The target was a DUF2267 domain-containing protein from Actinoplanes.

Target sequence: MDQDDLLGRIQTTARLHGRNESRRVTATVLGVMRDLLPASAYRRLTGPLPADLRLPPPEPGRIVEIIDCRRFLTRVADRLYADDAAFLTRVVLAELNAGARGTTPSDLAHLVPSDLRPLFRSRPEQPWQALPAPSAQTFRRSGTEGPSS

Starting minibinder sequence: MKFKKLSKEELEEYLSEEYQELKEEFLSSIRREINYLIKKGRIKTEEDIEKQYKKVLEESKKEVKNKKFWEIYKEEGEKVYKEIIEEFRKR

Backbone model:
């Protein structure tokens, strides 16, 4: 009965108005991921998904974009017209990771810049918890590892 | 256009989960898209709002196969559009 109700779970978790909006949100996030991933990785990520979520495979040999988390989320926001793109993206990626469908965004995290990796490793959370905003600064203090308390 | 009557069969289809979801997606997209672009400074005039509204209409029309239902949705969308214009004028 549940045809892997991915879109339904995303709709419910993100409080979207309907399944069509859930599809558009999900397809947009996957489309921005397509820009960042080698063709073979994208195919493995999307192969088990419903056909209406699969964009055409990237051309072989195209140059994969290298973009940071801020640019990733801005691209999602602009394509969705959504102020809450970070939240929507986390929901989509978390549900993709929870689906147990072969290759997950978490499996591909090593292919993206380090500040994007936590986003690719998103997990479903309790309804009253929210993940930190992806715009949270990520920094290292190599000379001050372990600041004094 | 608002006064068109639907047959019993048409009314059942109109009230189906599928079509009610299309309607809600269309109506909510109008405010979401225009408010986003206003916030980003990409909409500055009423003409800009109208252009974006027309884009929403074109995209949503592609999803709604039944022309009678689309005309009803469009009438409801125009009410949302007028509210947005009134709110914009008060800024």

All structures and binding effects described here were computed, not measured.

## Mutant 1: E33->D

The predicted effect of E33->D, in the binder's second helix, was strongly negative. The glutamate had rested against target Y81, and with aspartate the binder could not be placed reliably on the target. Aspartate keeps the charge but is one methylene shorter, which suggested that reach mattered here. The starting design remained the incumbent, the best design so far.

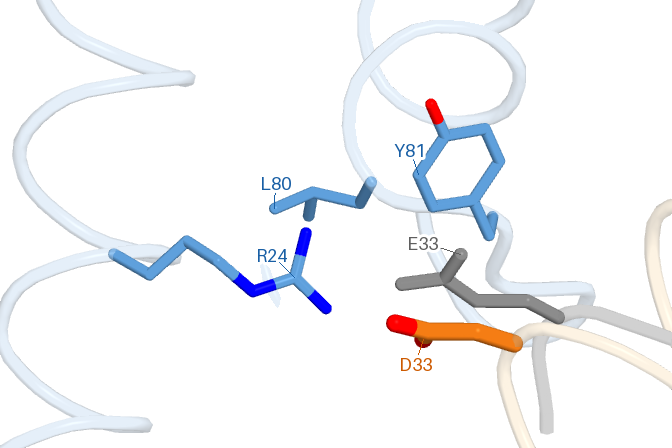
E33->D is shown with the old side chain in gray, the new one in orange, and target R24, L80 and Y81 in blue. Dashes in these pictures mark polar contacts in a single prediction; the text counts only contacts that most of the models share.

## Mutant 2: E25->Y

E25->Y, in the same helix, left predicted affinity about level and was not kept. The glutamate had touched target N20 and E21 and formed a salt bridge with target R24. In a shifted pose, tyrosine still met target E21 and hydrogen-bonded to R24, while binder Q52 gained a hydrogen bond to target Y81. Gains and losses may have cancelled.

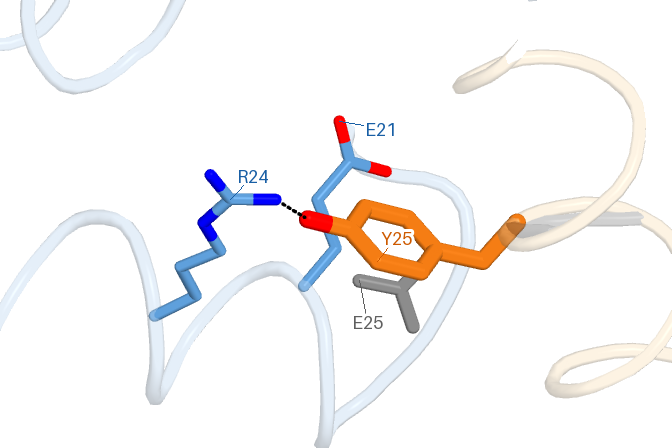
E25->Y with target E21 and R24, the old binder overlaid on the new pose.

## Mutant 3: E25->Q

With E25->Q, the predicted effect was neutral, and the incumbent stayed. The pose shifted, and the uncharged glutamine only grazed target N20. Since the salt bridge to target R24 disappeared at no evident cost, it was probably dispensable.

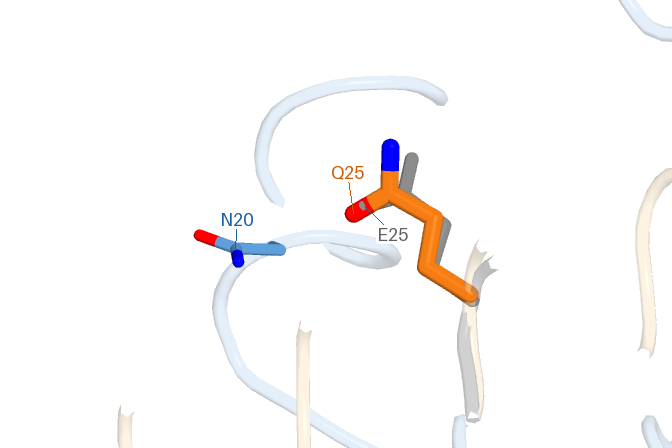
E25->Q near target N20, the old binder overlaid on the new pose.

## Mutant 4: E33->F

Predicted affinity fell sharply with E33->F. An aromatic ring might seem a natural partner for target Y81, which the glutamate had touched, yet no dependable complex emerged. Together with the aspartate result, this suggested that the site suited a long, flexible, polar side chain better than a short or rigid one.

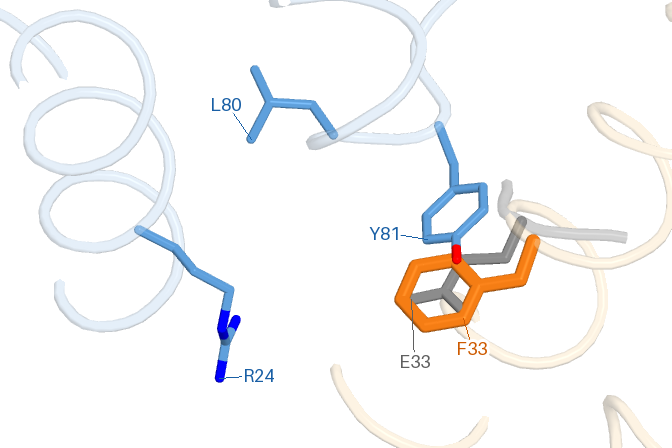
E33->F with target R24, L80 and Y81.

## Mutant 5: L22->F/Y36->K

The second-helix pair L22->F/Y36->K had a large negative predicted effect. Binder L22 had only brushed target N20, whereas Y36 had lain against target A77, D78, Y81 and A82 and hydrogen-bonded to D78. The mutant had no well-defined binding position. Losing the tyrosine's broad ring and hydroxyl was the likelier cause, though neither edit was tested alone.

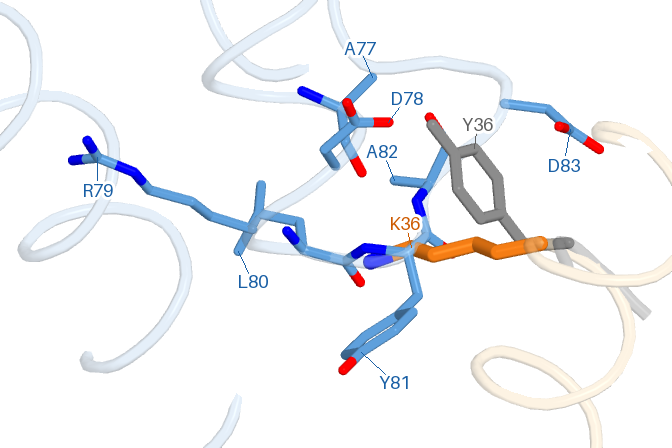
Y36->K overlaid on the earlier pose, with target residues A77 through D83.

## Mutant 6: E33->R

Predicted affinity rose with E33->R. Arginine preserved the contact with target Y81 and added a hydrogen bond to it, plausibly because its long chain could lie along the ring while offering a donor at the tip. The gain came even though binder E25 now sat near the similarly charged target E21. This mutant became the incumbent.

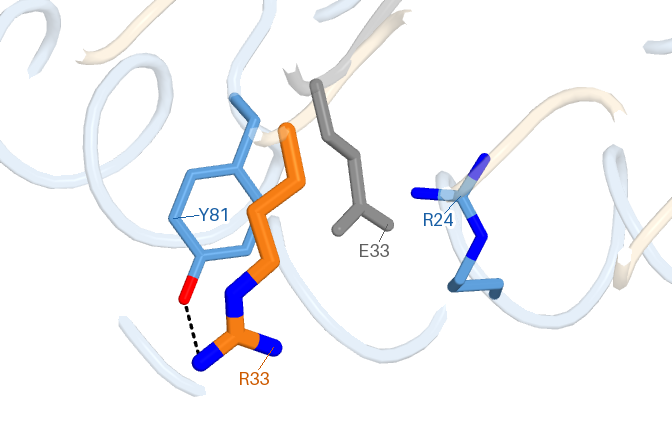
E33->R with target R24 and Y81.

## Mutant 7: Y36->T/K39->L

Y36->T/K39->L, toward the end of the second helix, sent predicted affinity steeply down. Binder Y36 had covered target A77, D78, Y81 and A82, hydrogen-bonding to both backbone and side chain of D78, while K39 had formed a salt bridge with target D83. The mutant could not be docked with confidence. Threonine is much smaller than tyrosine and leucine has no charge, so either loss could have contributed.

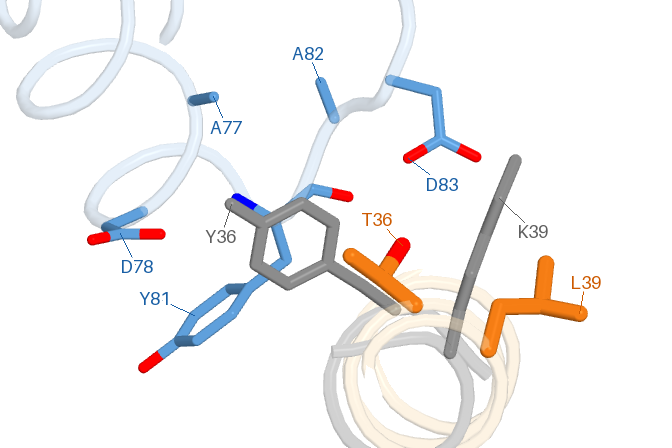
Y36->T/K39->L overlaid on the earlier pose, with target A77, D78, Y81, A82 and D83.

## Mutant 8: E63->D

For E63->D, in the binder's third helix, the predicted effect was positive. E63 had paired with target R23 in the starting design but had no lasting partner in the incumbent. Aspartate made a hydrogen bond to target N20 and a salt bridge with target R24, perhaps because the shorter chain held its carboxylate in a better place.

Binder E21 and E25 also came against target H17, binder L22 met target N20, and binder E25 no longer crowded the negative charge of target E21. The edit was carried forward with R33.

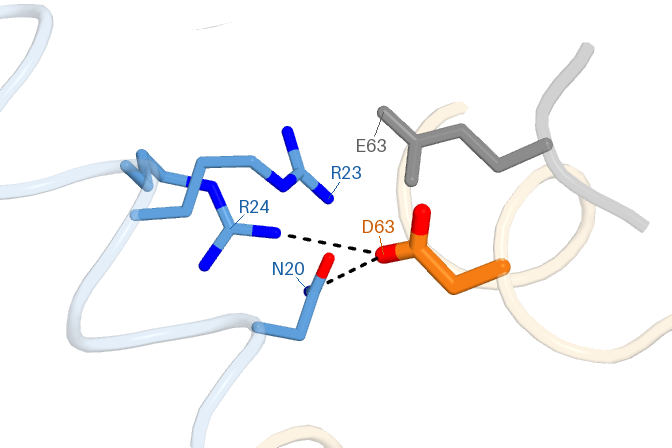
E63->D with target N20, R23 and R24.

## Mutant 9: R32->A/Y36->Q

A large fall in predicted affinity followed R32->A/Y36->Q. Binder R32, in the second helix, had formed a salt bridge with target E21 and leaned on target Y81, and alanine has neither the charge nor the reach for this. Glutamine at 36 lacked the ring that had covered the patch around target D78. No reliable pose remained, and the two losses could not be separated.

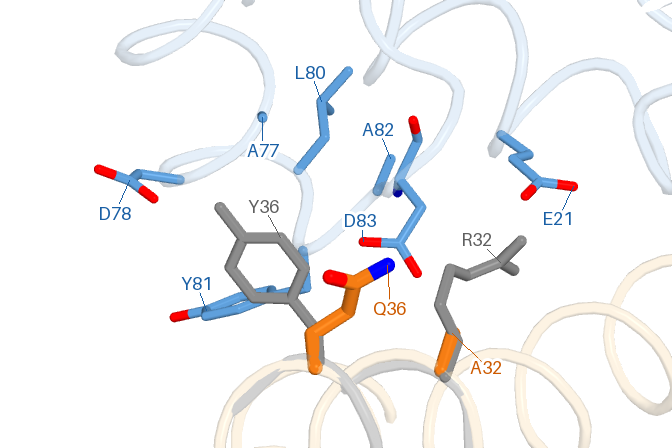
R32->A/Y36->Q overlaid on the earlier pose, with target residues including E21, D78 and Y81.

## Mutant 10: K5->F/R33->Q

The predicted effect of K5->F/R33->Q was negative. Binder position 5, in a loop, made no persistent target contact with either side chain. Glutamine at 33 still touched target Y81 but lost the hydrogen bond. The pose moved, parting binder E21 and E25 from target H17 and breaking a hydrogen bond from E25 to target N20. This fitted a preference for arginine at 33, although the loop edit may have contributed.

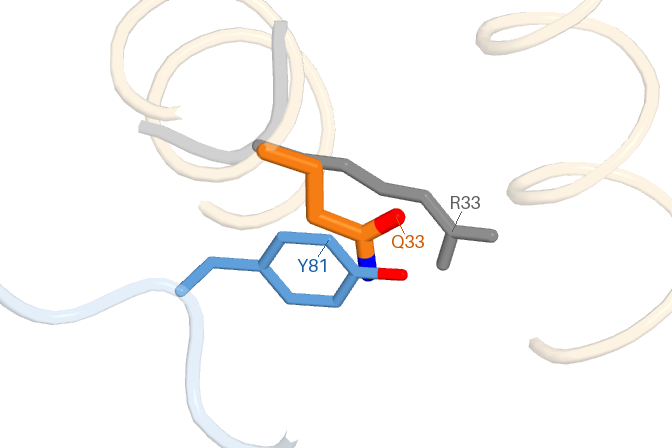
R33->Q beside target Y81.

## Mutant 11: Y19->G

With Y19->G, early in the second helix, predicted affinity fell a long way. Neither residue held a contact with the target, yet binder E21 and E25 lost target H17, and L22 lost target N20. Glycine favors helices poorly and leaves a gap where a ring stood, so the edit may have loosened the structure supporting those neighbors.

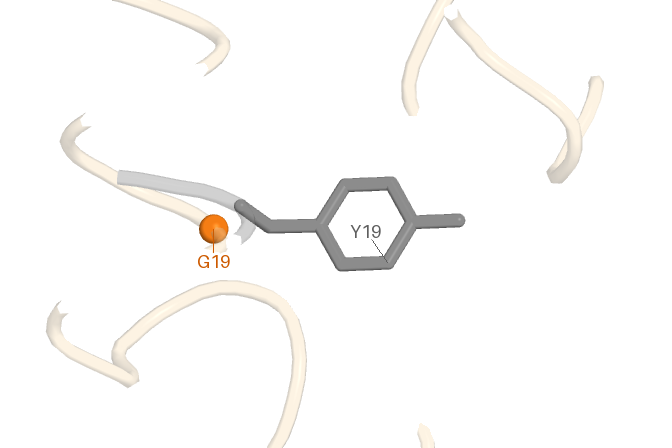
Y19->G, the old binder overlaid on the new pose, with no target residue near enough to draw.

## Mutant 12: R32->I/D63->N

R32->I/D63->N was strongly negative in its predicted effect. The edits removed the charges behind the salt bridges from binder R32 to target E21 and from binder D63 to target R24, and the binder's placement became uncertain. Both mutants lacking R32 had fared badly, but each carried a second edit, so its importance remained an inference.

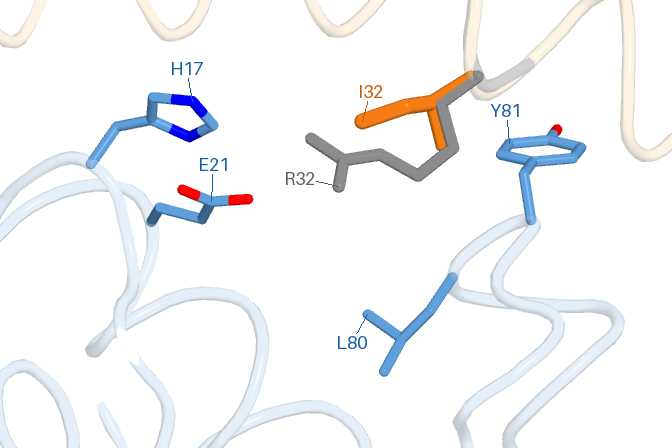
R32->I overlaid on the earlier pose, with target H17, E21, L80 and Y81.

## Mutant 13: L15->Y/S29->Y

L15->Y/S29->Y raised predicted affinity. Position 15, in the binder's first helix, stayed clear of the target. In the second helix, S29 had also lacked a regular partner, but the larger tyrosine reached target Y81, and binder R32 gained a hydrogen bond to the backbone of target L80. Added packing around Y81 was a plausible explanation, though no mutant tested either edit alone. Both entered the incumbent.

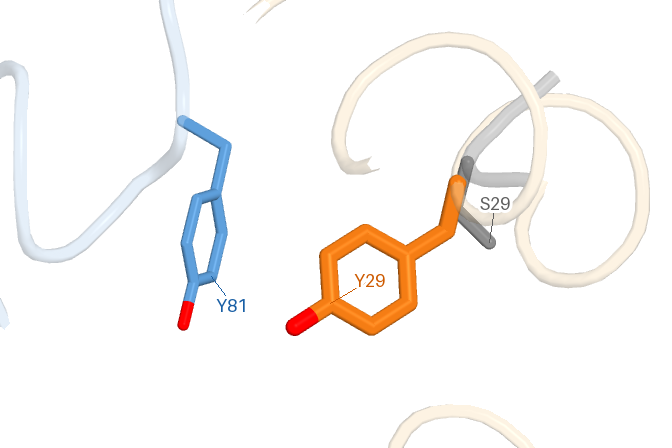
S29->Y beside target Y81.

## Mutant 14: K68->R

Predicted affinity was essentially unchanged by K68->R, in the binder's fourth helix. Neither side chain engaged the target, and the positive charge was conserved, so the interface had little reason to respond. The edit was not retained.

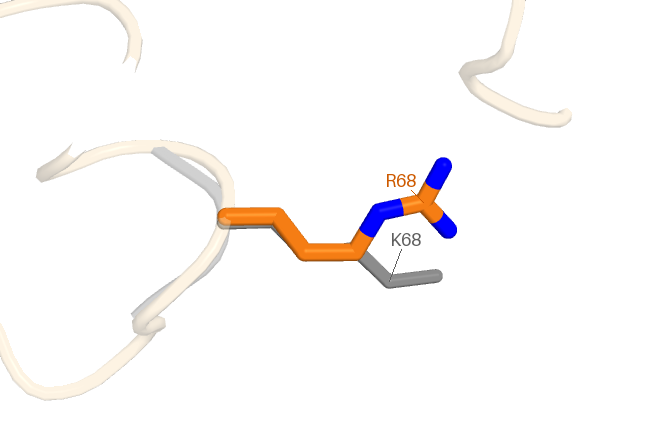
K68->R, the old binder overlaid on the new pose, with no target residue in drawing range.

## Mutant 15: L22->I/Y36->K

Under L22->I/Y36->K, predicted affinity fell heavily. Binder L22 by now rested against target N20, and Y36 still covered the patch around target D78. The mutant yielded no trustworthy pose. Lysine might have been expected to pair with that aspartate, but both mutants carrying it fared badly, suggesting that charge could not replace the ring. Each also changed L22, which may have shared the blame.

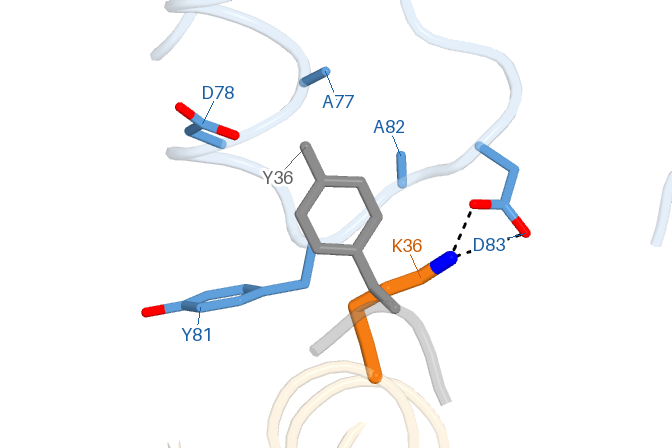
Y36->K with target A77, D78, Y81, A82 and D83.

## Mutant 16: E12->K

E12->K, in the binder's first helix, had no appreciable predicted effect. The position made no sustained contact with the target before or after, which probably explained why even a charge reversal was tolerated. The incumbent kept E12.

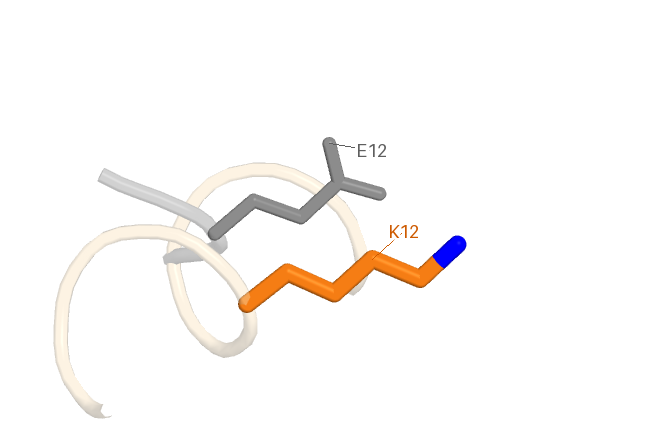
E12->K, with no target residue close enough to draw.

## Mutant 17: Y29->V

Predicted affinity fell with Y29->V. Valine lost the tyrosine's contact with target Y81, presumably because it was too short, and its branched shape is also less suited to a helix. Since binder Y15 stayed in place, this mutant gave separate support for the value of tyrosine at 29.

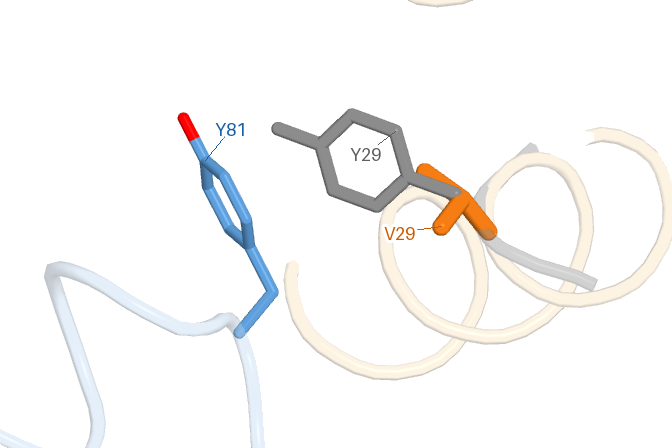
Y29->V beside target Y81.

## Mutant 18: R31->E

The second-helix charge reversal R31->E had a negative predicted effect. Arginine had no regular target partner, and glutamate only skimmed target F139. Elsewhere, binder E21 traded its contact with target H17 for a hydrogen bond to target Q11, and binder S28 gained one to H17. Target N20 lost its contact with binder L22 and its hydrogen bond with D63. These indirect losses may have outweighed the new bonds.

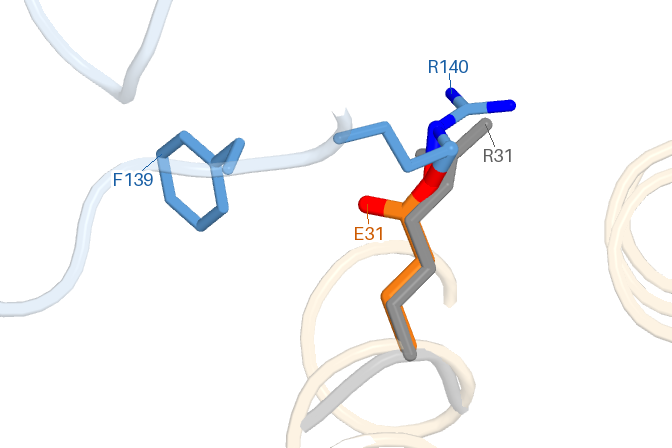
R31->E with target F139 and R140, the old binder overlaid on the new pose.

## Mutant 19: S28->N

S28->N, midway along the second helix, lowered predicted affinity. Asparagine kept serine's contact with target H17 and added a hydrogen bond to it. However, binder E21 left H17, L22 left target N20, and D63 lost its hydrogen bond to N20. The larger side chain seemed to gain a local bond at its neighbors' expense, and the incumbent stood.

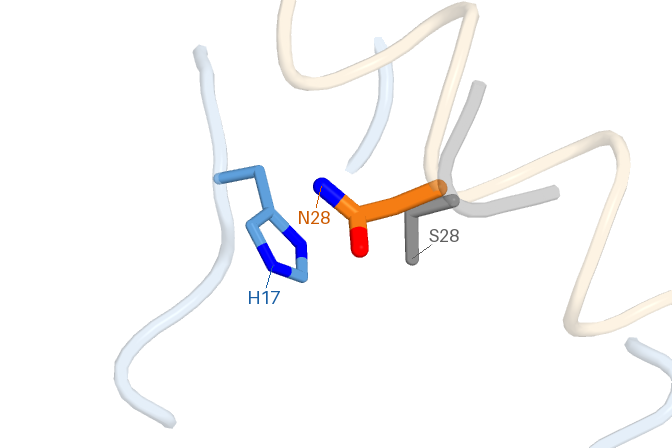
S28->N beside target H17.

## The final design

The best design was mutant 13, which carried L15->Y/S29->Y/E33->R/E63->D relative to the start. Its predicted affinity was far above that of the starting design, and its interface was modelled with confidence.

Final sequence: MKFKKLSKEELEEYYSEEYQELKEEFLSYIRRRINYLIKKGRIKTEEDIEKQYKKVLEESKKDVKNKKFWEIYKEEGEKVYKEIIEEFRKR

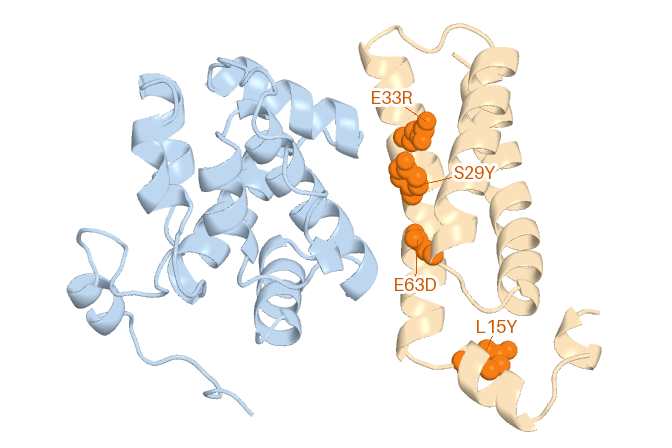
The whole final complex, with the target in pale blue, the binder in pale orange and the side chains that differ from the start as orange spheres.

## What the predictions favored

The predictions favored a binder helix that surrounded target Y81 with large side chains: Y29, R32, R33, Y36 and L37. Single edits supported tyrosine over valine at 29 and a long, flexible hydrogen-bond donor, arginine, at 33. Tyrosine at 36, bonded to target D78, and positive charges at 32 and 39, facing target E21 and D83, also appeared valuable, although these positions were only changed in paired edits.

At the second patch, around target H17, N20 and R24, the favored arrangement had a short acidic side chain at binder 63 and a small serine at 28, with binder E21 against H17 and L22 against N20. Binder position 25 tolerated tyrosine or glutamine, and the edits at 12 and 68 made no evident difference.

The changes to avoid were aspartate or phenylalanine at binder 33, combinations removing R32 or Y36, and edits that disturbed the H17 and N20 contacts. These last included glycine at 19, asparagine at 28 and glutamate at 31, which lowered predicted affinity even where they brought new hydrogen bonds.